Editing a minibinder against a PaaI family thioesterase

The target was a PaaI family thioesterase from Janibacter.

Target sequence: MGSPPHESNLCGGCRAAGRCRLGLRTWEISDEGVVVRGACPATWTGGPSIAHGGWTAAAFDDVVGRTVRATGVRSVTAHLGVDFVLPVPVENELVIRARITGAEGRRRFVEAVLELAGTGEVLARADATMVVVDDRHYDRHRAHMDERAAGERGEAPHAR

Starting minibinder: NKFSKMTFEEVVEKVKKEKGSDSDNEQMAIILLRLRIMKIMQERMKRSDEYSDEKLEEIYEQLSKMTLKQLFRALIKLEQ

Every structure and binding change described here was predicted by computation, and none was measured.

Trial 1. Introducing M28S/I31S/M38F was predicted to lower binding sharply against the reference, meaning the best design so far, here the starting one. All three sites lay on binder helix 2. M28 had rested against the target's I100, G102 and A103, I31 against its T71, I100 and R108, and M38 against its I29. The variant could not be placed reliably. Small, polar serines probably left a greasy patch uncovered, though the phenylalanine may also have contributed. We kept the reference.

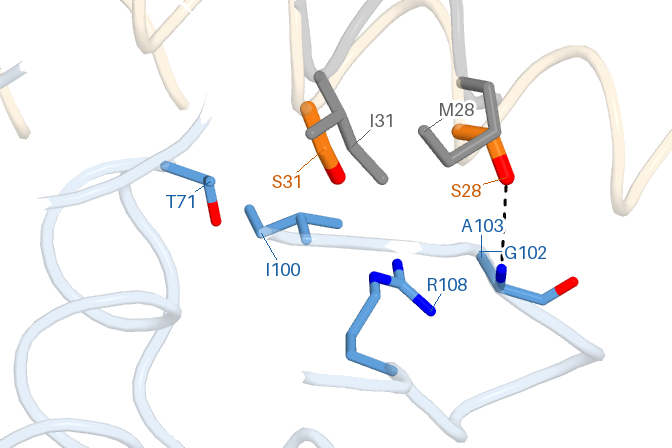
Binder edits I31S/M28S beside target T71, I100, G102, A103 and R108, with old side chains gray, new ones orange and target residues blue. Dashes in these pictures mark polar contacts in a single prediction; a bond that most other predictions lack is treated as absent in the text.

Trial 2. Predicted binding after D24P/E58A/R73E was about the same, so the reference stayed. The binder's D24 had sat near the target's E104, a like charge, while the proline only grazed target A103. Positions 58 and 73 had no lasting contact before or after. Removing a repulsion sounds helpful, but this one, at the rim of the interface, seemed to matter little.

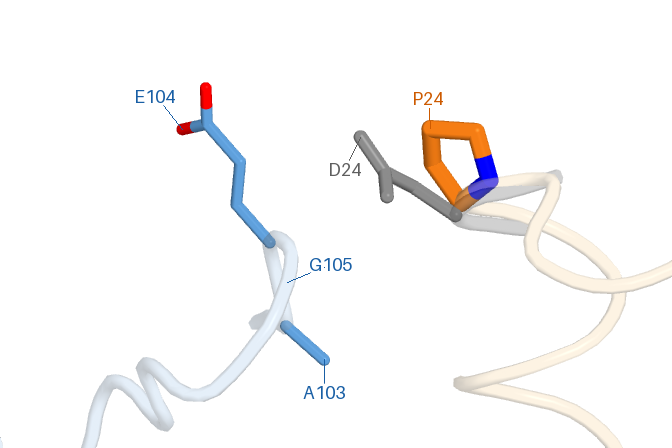
Binder edit D24P near target A103, E104 and G105.

Trial 3. The change was K39R, and the modelled hold on the target was neither tighter nor looser. Like the lysine, the arginine lay along the target's I29 and S30, and it added a salt bridge to target D31. Elsewhere, binder D53 met target S8, while binder Y51 lost its hydrogen bond to target W27. A new ion pair must compete with water, which may be why it brought no net gain. We left the edit behind.

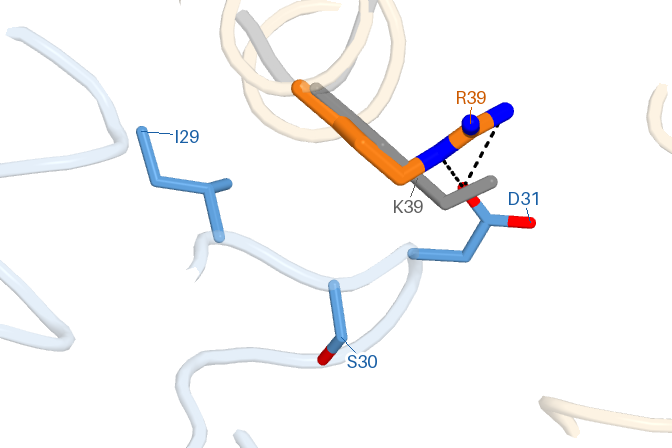
Binder edit K39R beside target I29, S30 and D31.

Trial 4. Benchmarked against the reference, the Y51D/E57G/E61D variant ranked about equally for predicted binding and was set aside. Y51D gave up the hydrogen bond to target W27, and E57G gave up a salt bridge to target R69. The shorter D61 still paired with R69 and no longer crowded the like charge of target D135. Binder K46 traded its bond to the W27 backbone for a salt bridge with target E28. These polar contacts seemed negotiable, although gains and losses may have cancelled.

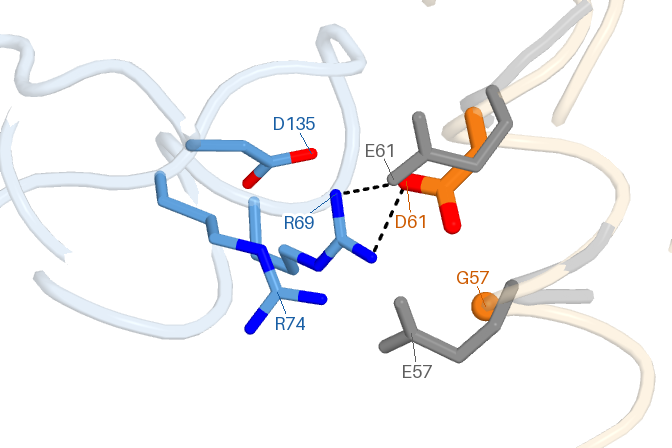
Binder edits E61D/E57G with target R69, R74 and D135.

Trial 5. With Y51F present, the binder was expected to hold the target about as firmly as before. Removing just the hydroxyl cost this loop residue its hydrogen bond to target W27, and the phenylalanine found no lasting contact. Here we had a clean test, and it suggested that the bond was dispensable. The reference kept its tyrosine.

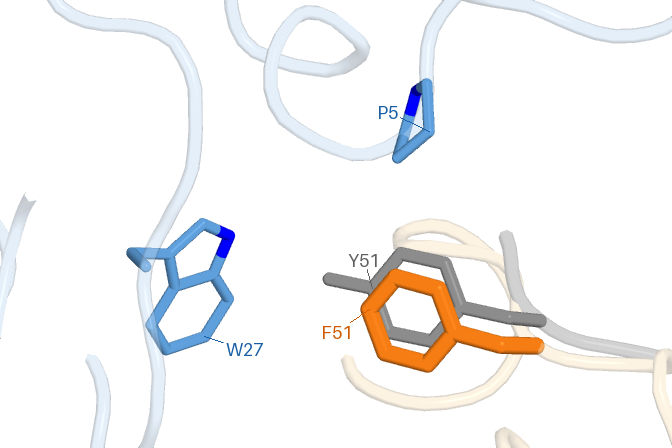
Binder edit Y51F near target P5 and W27.

Trial 6. Following I31Y/Q42S/D53H, the complex was predicted to be far less stable, and we discarded the variant. Binder I31 had fitted among the target's T71, I100 and R108, Q42 had hydrogen-bonded to the backbone of its W27 and I29, and D53 had only brushed W27. No trustworthy arrangement emerged afterwards. Tyrosine may have been too bulky, or serine too short to reach the target's strand, but the trial could not separate them.

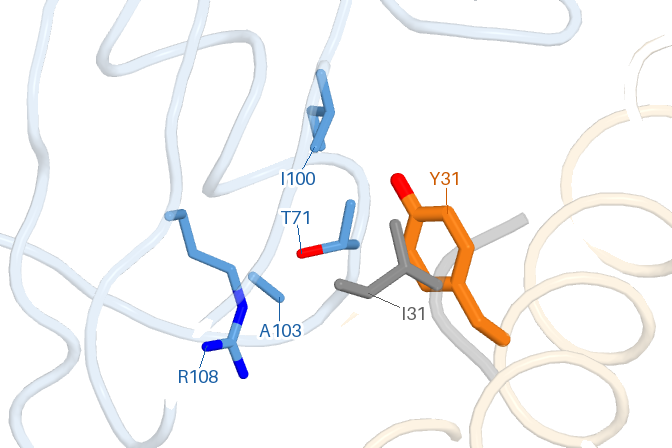
Binder edit I31Y, laid onto the earlier design's pose, with target T71, I100, A103 and R108.

Trial 7. Introducing S64G was predicted to raise binding, and this variant became the reference. Serine and glycine alike, on binder helix 3, only skimmed the target's G72, so the local contacts did not explain the gain. Elsewhere, binder K39 formed a salt bridge with target D31, and binder Y60 reached target W27. Perhaps losing the side chain let the helix settle a little differently.

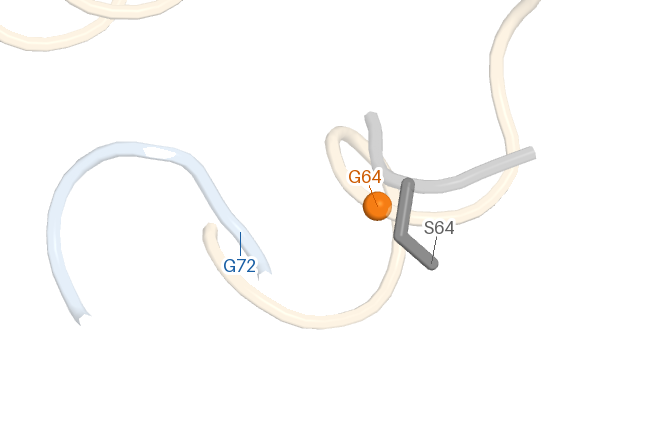
Binder edit S64G next to target G72.

Trial 8. Computed binding after S4V/M38A/D53E was stronger, and all three edits were carried forward. V4 lightly touched the target's T101, and A38 kept the contact with target I29 that methionine had made. The longer E53 reached target N9, where aspartate had found no regular partner. Binder Y60 also came against I29, possibly using room that the methionine had vacated. No single edit could be given the credit.

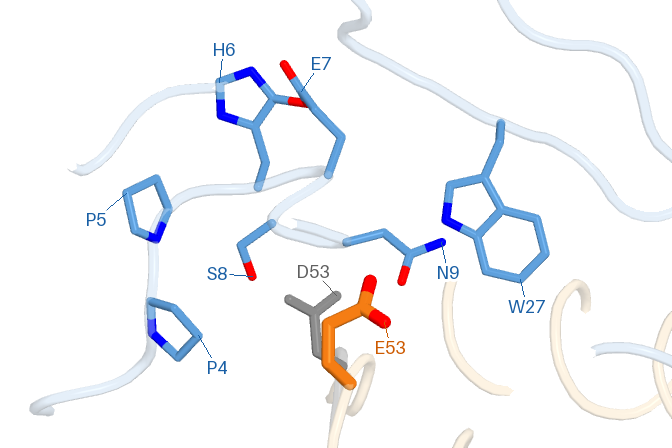
Binder edit D53E beside target residues P4 to N9 and W27.

Trial 9. The edit was V11L, and its predicted effect on the binder's hold was negligible. This position lay on binder helix 1, and neither side chain engaged the target. That is unsurprising for a conservative swap away from the interface, and the reference stood.

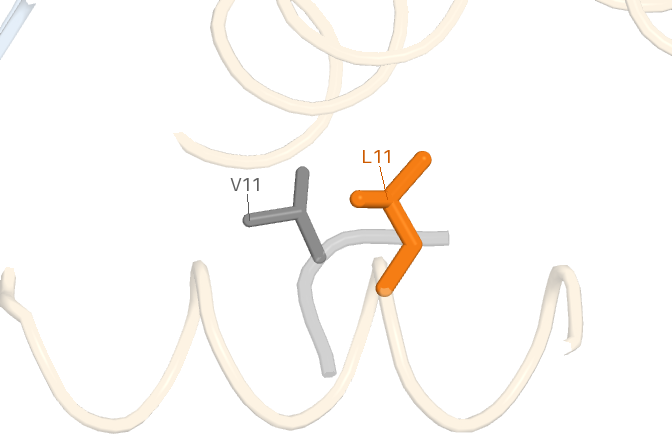
Binder edit V11L, with no target residue close enough to be drawn.

Trial 10. Set against the reference, R34N/L35P/A38I ranked far lower for predicted binding and was dropped. Binder R34 had leaned on the target's T71 and hydrogen-bonded to its backbone. L35 had nestled among target E32, G33, A70 and T71, and A38 had met I29. The variant had no dependable docking. Proline in the middle of a helix is an obvious suspect, since it breaks the backbone hydrogen bonding, but the shorter asparagine and bulkier isoleucine could also have hurt.

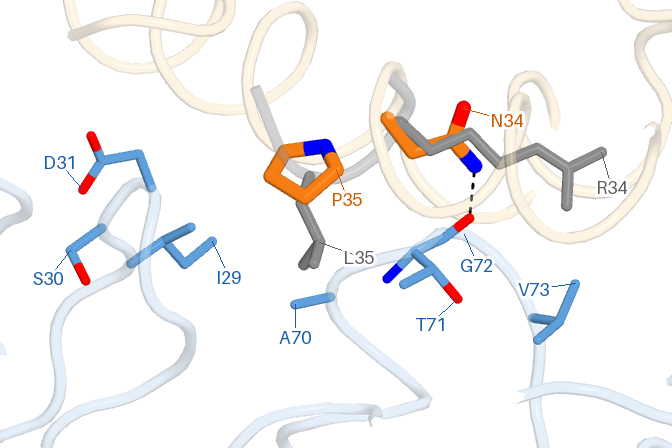
Binder edits L35P/R34N with target I29 to D31 and A70 to V73.

Trial 11. With F3Q/M28I/L63N in place, the predicted hold stayed much as it was, and so did the reference. The binder's M28 had lain against target I100 and G102, whereas isoleucine only brushed G102 and A103. Position 3 stayed in glancing contact with target T101, and position 63 lost a faint touch on target A70. Close packing at 28 therefore looked less essential than trial 1 might have suggested.

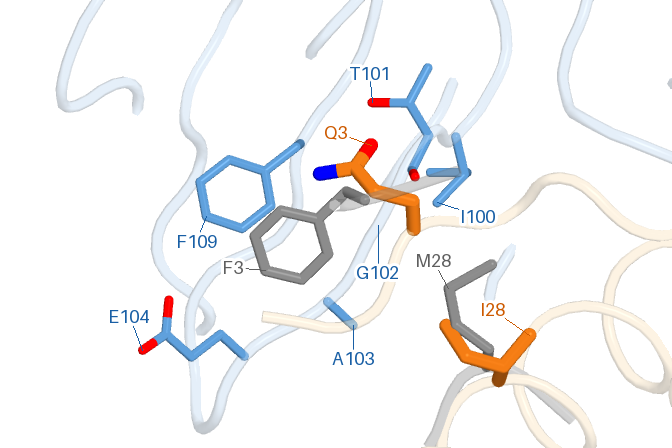
Binder edits M28I/F3Q near target I100 to E104 and F109.

Trial 12. Following L35R, the modelled complex was far less stable, and we kept the leucine. It had filled the space between the target's E32–G33 loop and its helical A70 and T71. With arginine there, the binder could not be positioned with any confidence. Because this edit came alone, it singled out position 35. A long, charged side chain probably could not be buried there, even with acidic residues nearby.

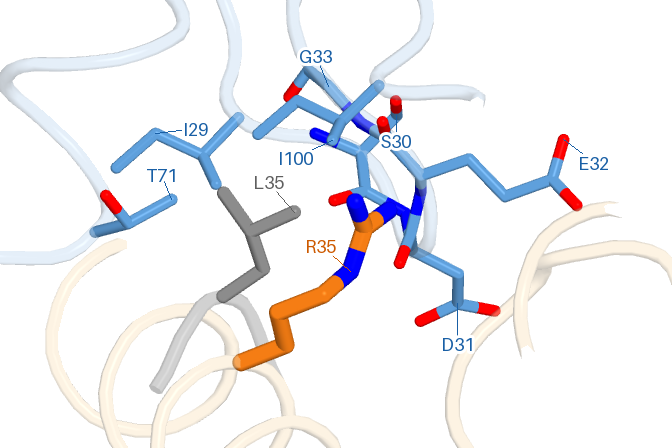
Binder edit L35R, laid onto the earlier design's pose, with target I29 to G33, T71 and I100.

Trial 13. Introducing K46L was predicted to leave binding intact. In this reference, the binder's lysine only grazed target W27 and E28, and the leucine only grazed target G2. With so little contact either way, this site on helix 2 appeared tolerant. The edit was not retained.

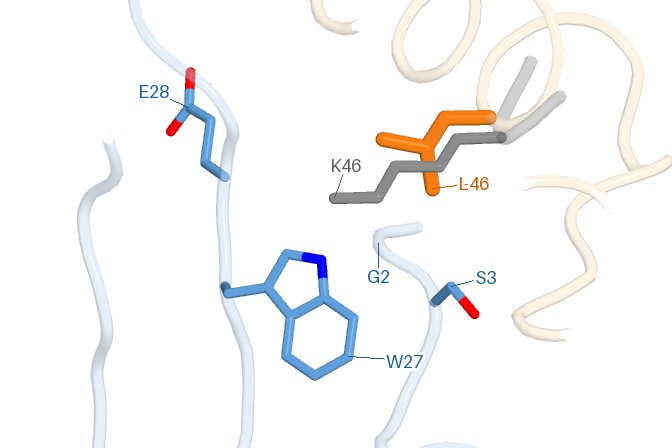
Binder edit K46L near target G2, S3, W27 and E28.

Trial 14. Predicted binding after A38Y/K39M/Y60S was much weaker, so the reference remained. Y38 still met the target's I29, and M39 its I29 and S30. The ring of Y60, however, had covered target W27, I29, R69 and A70, and serine offered hydrogen bonds to the backbone of R69 and G72 instead. Binder R36 reached target D31, but binder I31 slipped off target T71, and L35 off E32 and G33. Lost nonpolar cover at 60 and added bulk at 38 may together have unseated helix 2.

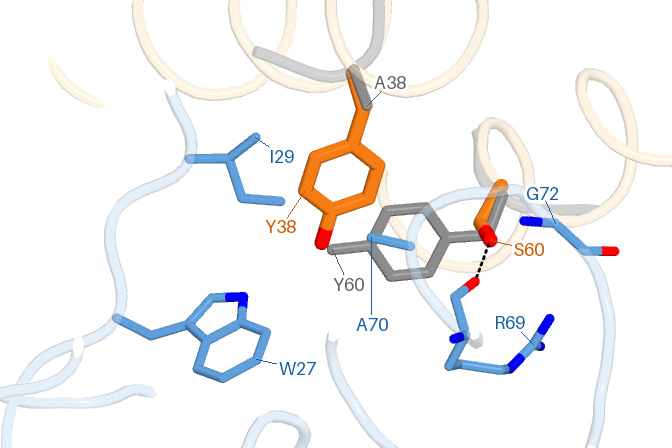
Binder edits Y60S/A38Y with target W27, I29, R69, A70 and G72.

Trial 15. The change was F3I/K39Y, and the computed hold was looser, so we passed over it. I3 gained a contact with the target's F109, while Y39 kept the lysine's contacts with its I29 and S30. Binder Q42 and K46 picked up target E28, but Q42 lost its bond to the backbone of target W27. The binder's M28 also left target I100, and its I31 left T71. Either edit may have nudged helix 2, trading central contacts for peripheral ones.

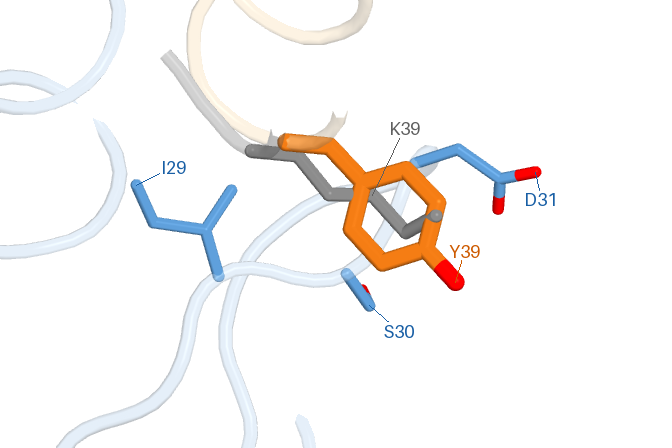
Binder edit K39Y beside target I29, S30 and D31.

Trial 16. Compared with the reference, the Q27N/L35Y variant ranked far lower for predicted binding and went no further. The binder's Q27 had touched target A103 and hydrogen-bonded to the backbone of G105, and the shorter asparagine lost both. Y35 kept the leucine's partners, added target T67 and I100, and bonded to the T67 backbone, yet binder I31 lost target T71. So more contacts need not mean a better fit. The ring may have wedged the helix away, though the loss at 27 could also account for the result.

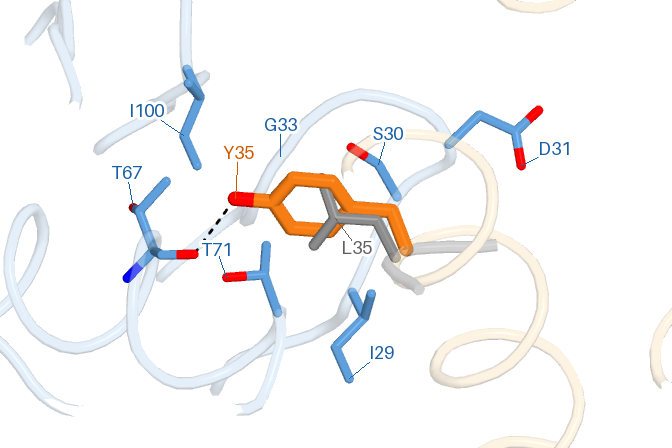
Binder edit L35Y with target I29 to D31, G33, T67, T71 and I100.

Trial 17. With L35V/E53H present, the hold was expected to loosen, and we kept the reference. Valine still touched the target's E32 and T71, but no longer its G33 and A70. H53 met target S8 instead of N9, and binder F3 gained target G102. Valine probably underfilled the space that leucine had occupied, although the histidine may have shared in the loss.

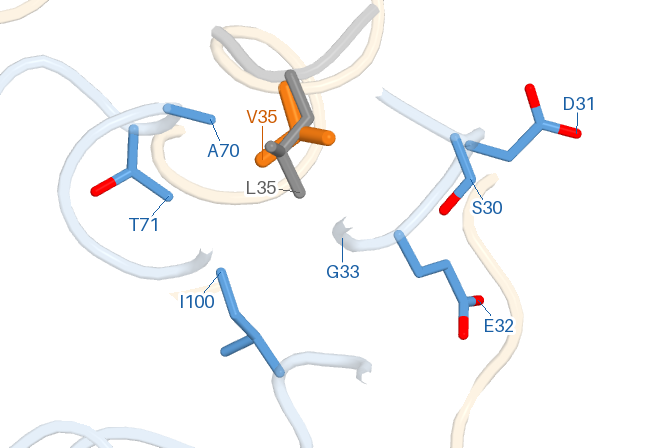
Binder edit L35V with target S30 to G33, A70, T71 and I100.

Trial 18. Following Y60L/E61D, the complex was predicted to be more stable, and this became the reference. Leucine kept the contacts with target R69 and A70 while releasing W27 and I29. D61 kept the salt bridge to R69, gave up the one to target R74, and avoided the like charge of target D135. Binder E57 gained a backbone hydrogen bond with R69. More compact side chains may have seated helix 3 better. E61D had appeared in trial 4 without a gain, but in different company, so neither edit was isolated.

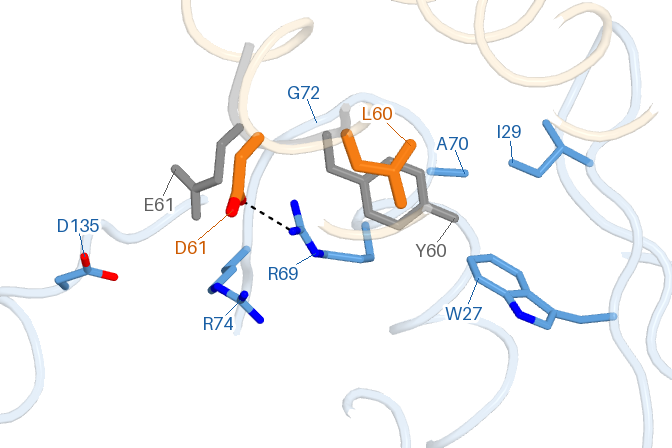
Binder edits Y60L/E61D with target W27, I29, R69, A70, R74 and D135.

Trial 19. Introducing K39R/E54D/E58A was predicted to leave binding essentially unchanged, and the edits were not adopted. The binder's K39 already lay against target I29, S30 and D31, with a salt bridge to D31, and arginine did the same. Positions 54 and 58 stayed clear of the target. As in trial 3, either long, basic side chain seemed to serve.

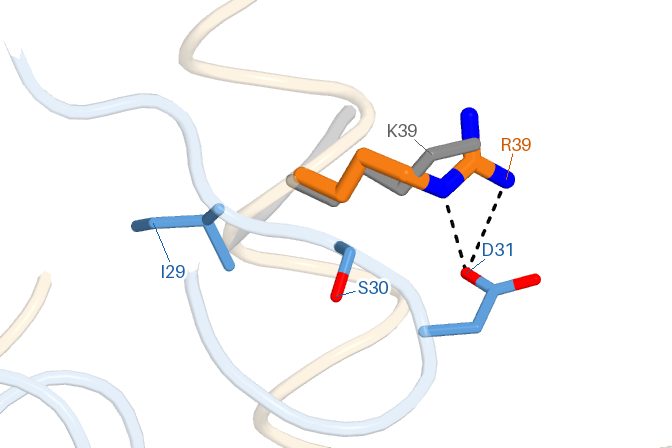
Binder edit K39R alongside target I29, S30 and D31.

The best design overall was the one from trial 18, carrying S4V/M38A/D53E/Y60L/E61D/S64G. Its predicted binding was far better than that of the starting design, and its interface was modelled with confidence.

Final sequence: NKFVKMTFEEVVEKVKKEKGSDSDNEQMAIILLRLRIAKIMQERMKRSDEYSEEKLEEILDQLGKMTLKQLFRALIKLEQ

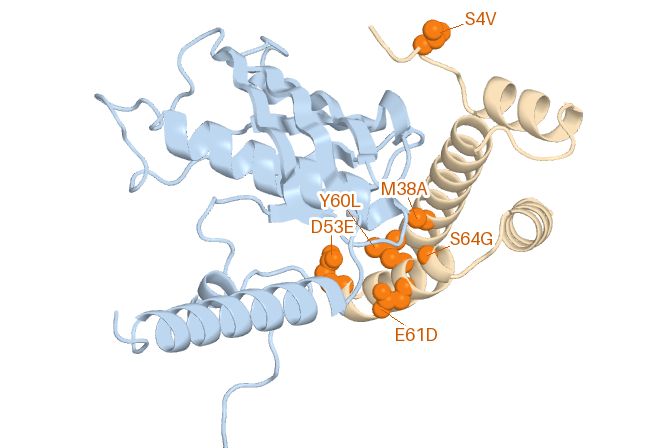
The whole final complex, with the target pale blue, the binder pale orange and side chains that differ from the start as orange spheres.

So what does this target want? The predictions favored a snug, nonpolar center on binder helix 2. The clearest case was L35, between the target's E32–G33 loop and its A70 and T71. Arginine there was very damaging alone, and variants containing proline, tyrosine or valine all fared worse. Beside it, I31 covered target T71, I100 and R108, and alanine sufficed at 38 against target I29. Variants with serine or tyrosine at 31, or with phenylalanine, isoleucine or tyrosine at 38, did badly, though always alongside other edits.

Around that center, the favored design used long polar side chains to reach the target's backbone: Q27 to G105, R34 to T71, and Q42 to W27 and I29. Each was shortened only in combination with other edits, so their individual worth remained uncertain. Lysine or arginine at 39 suited the target's D31.

On binder helix 3, the predictions favored leucine at 60 against target R69 and A70, acidic residues at 57 and 61 facing R69, and glycine at 64 near target G72. Binder L56 covered target W27 and I29, while E53 reached N9 and W27. The outlying positions 11, 24, 46, 51, 54 and 58 tolerated the substitutions tried. What the predictions argued against was burying charge, breaking helix 2, or giving up a close central fit for extra contacts at the edge.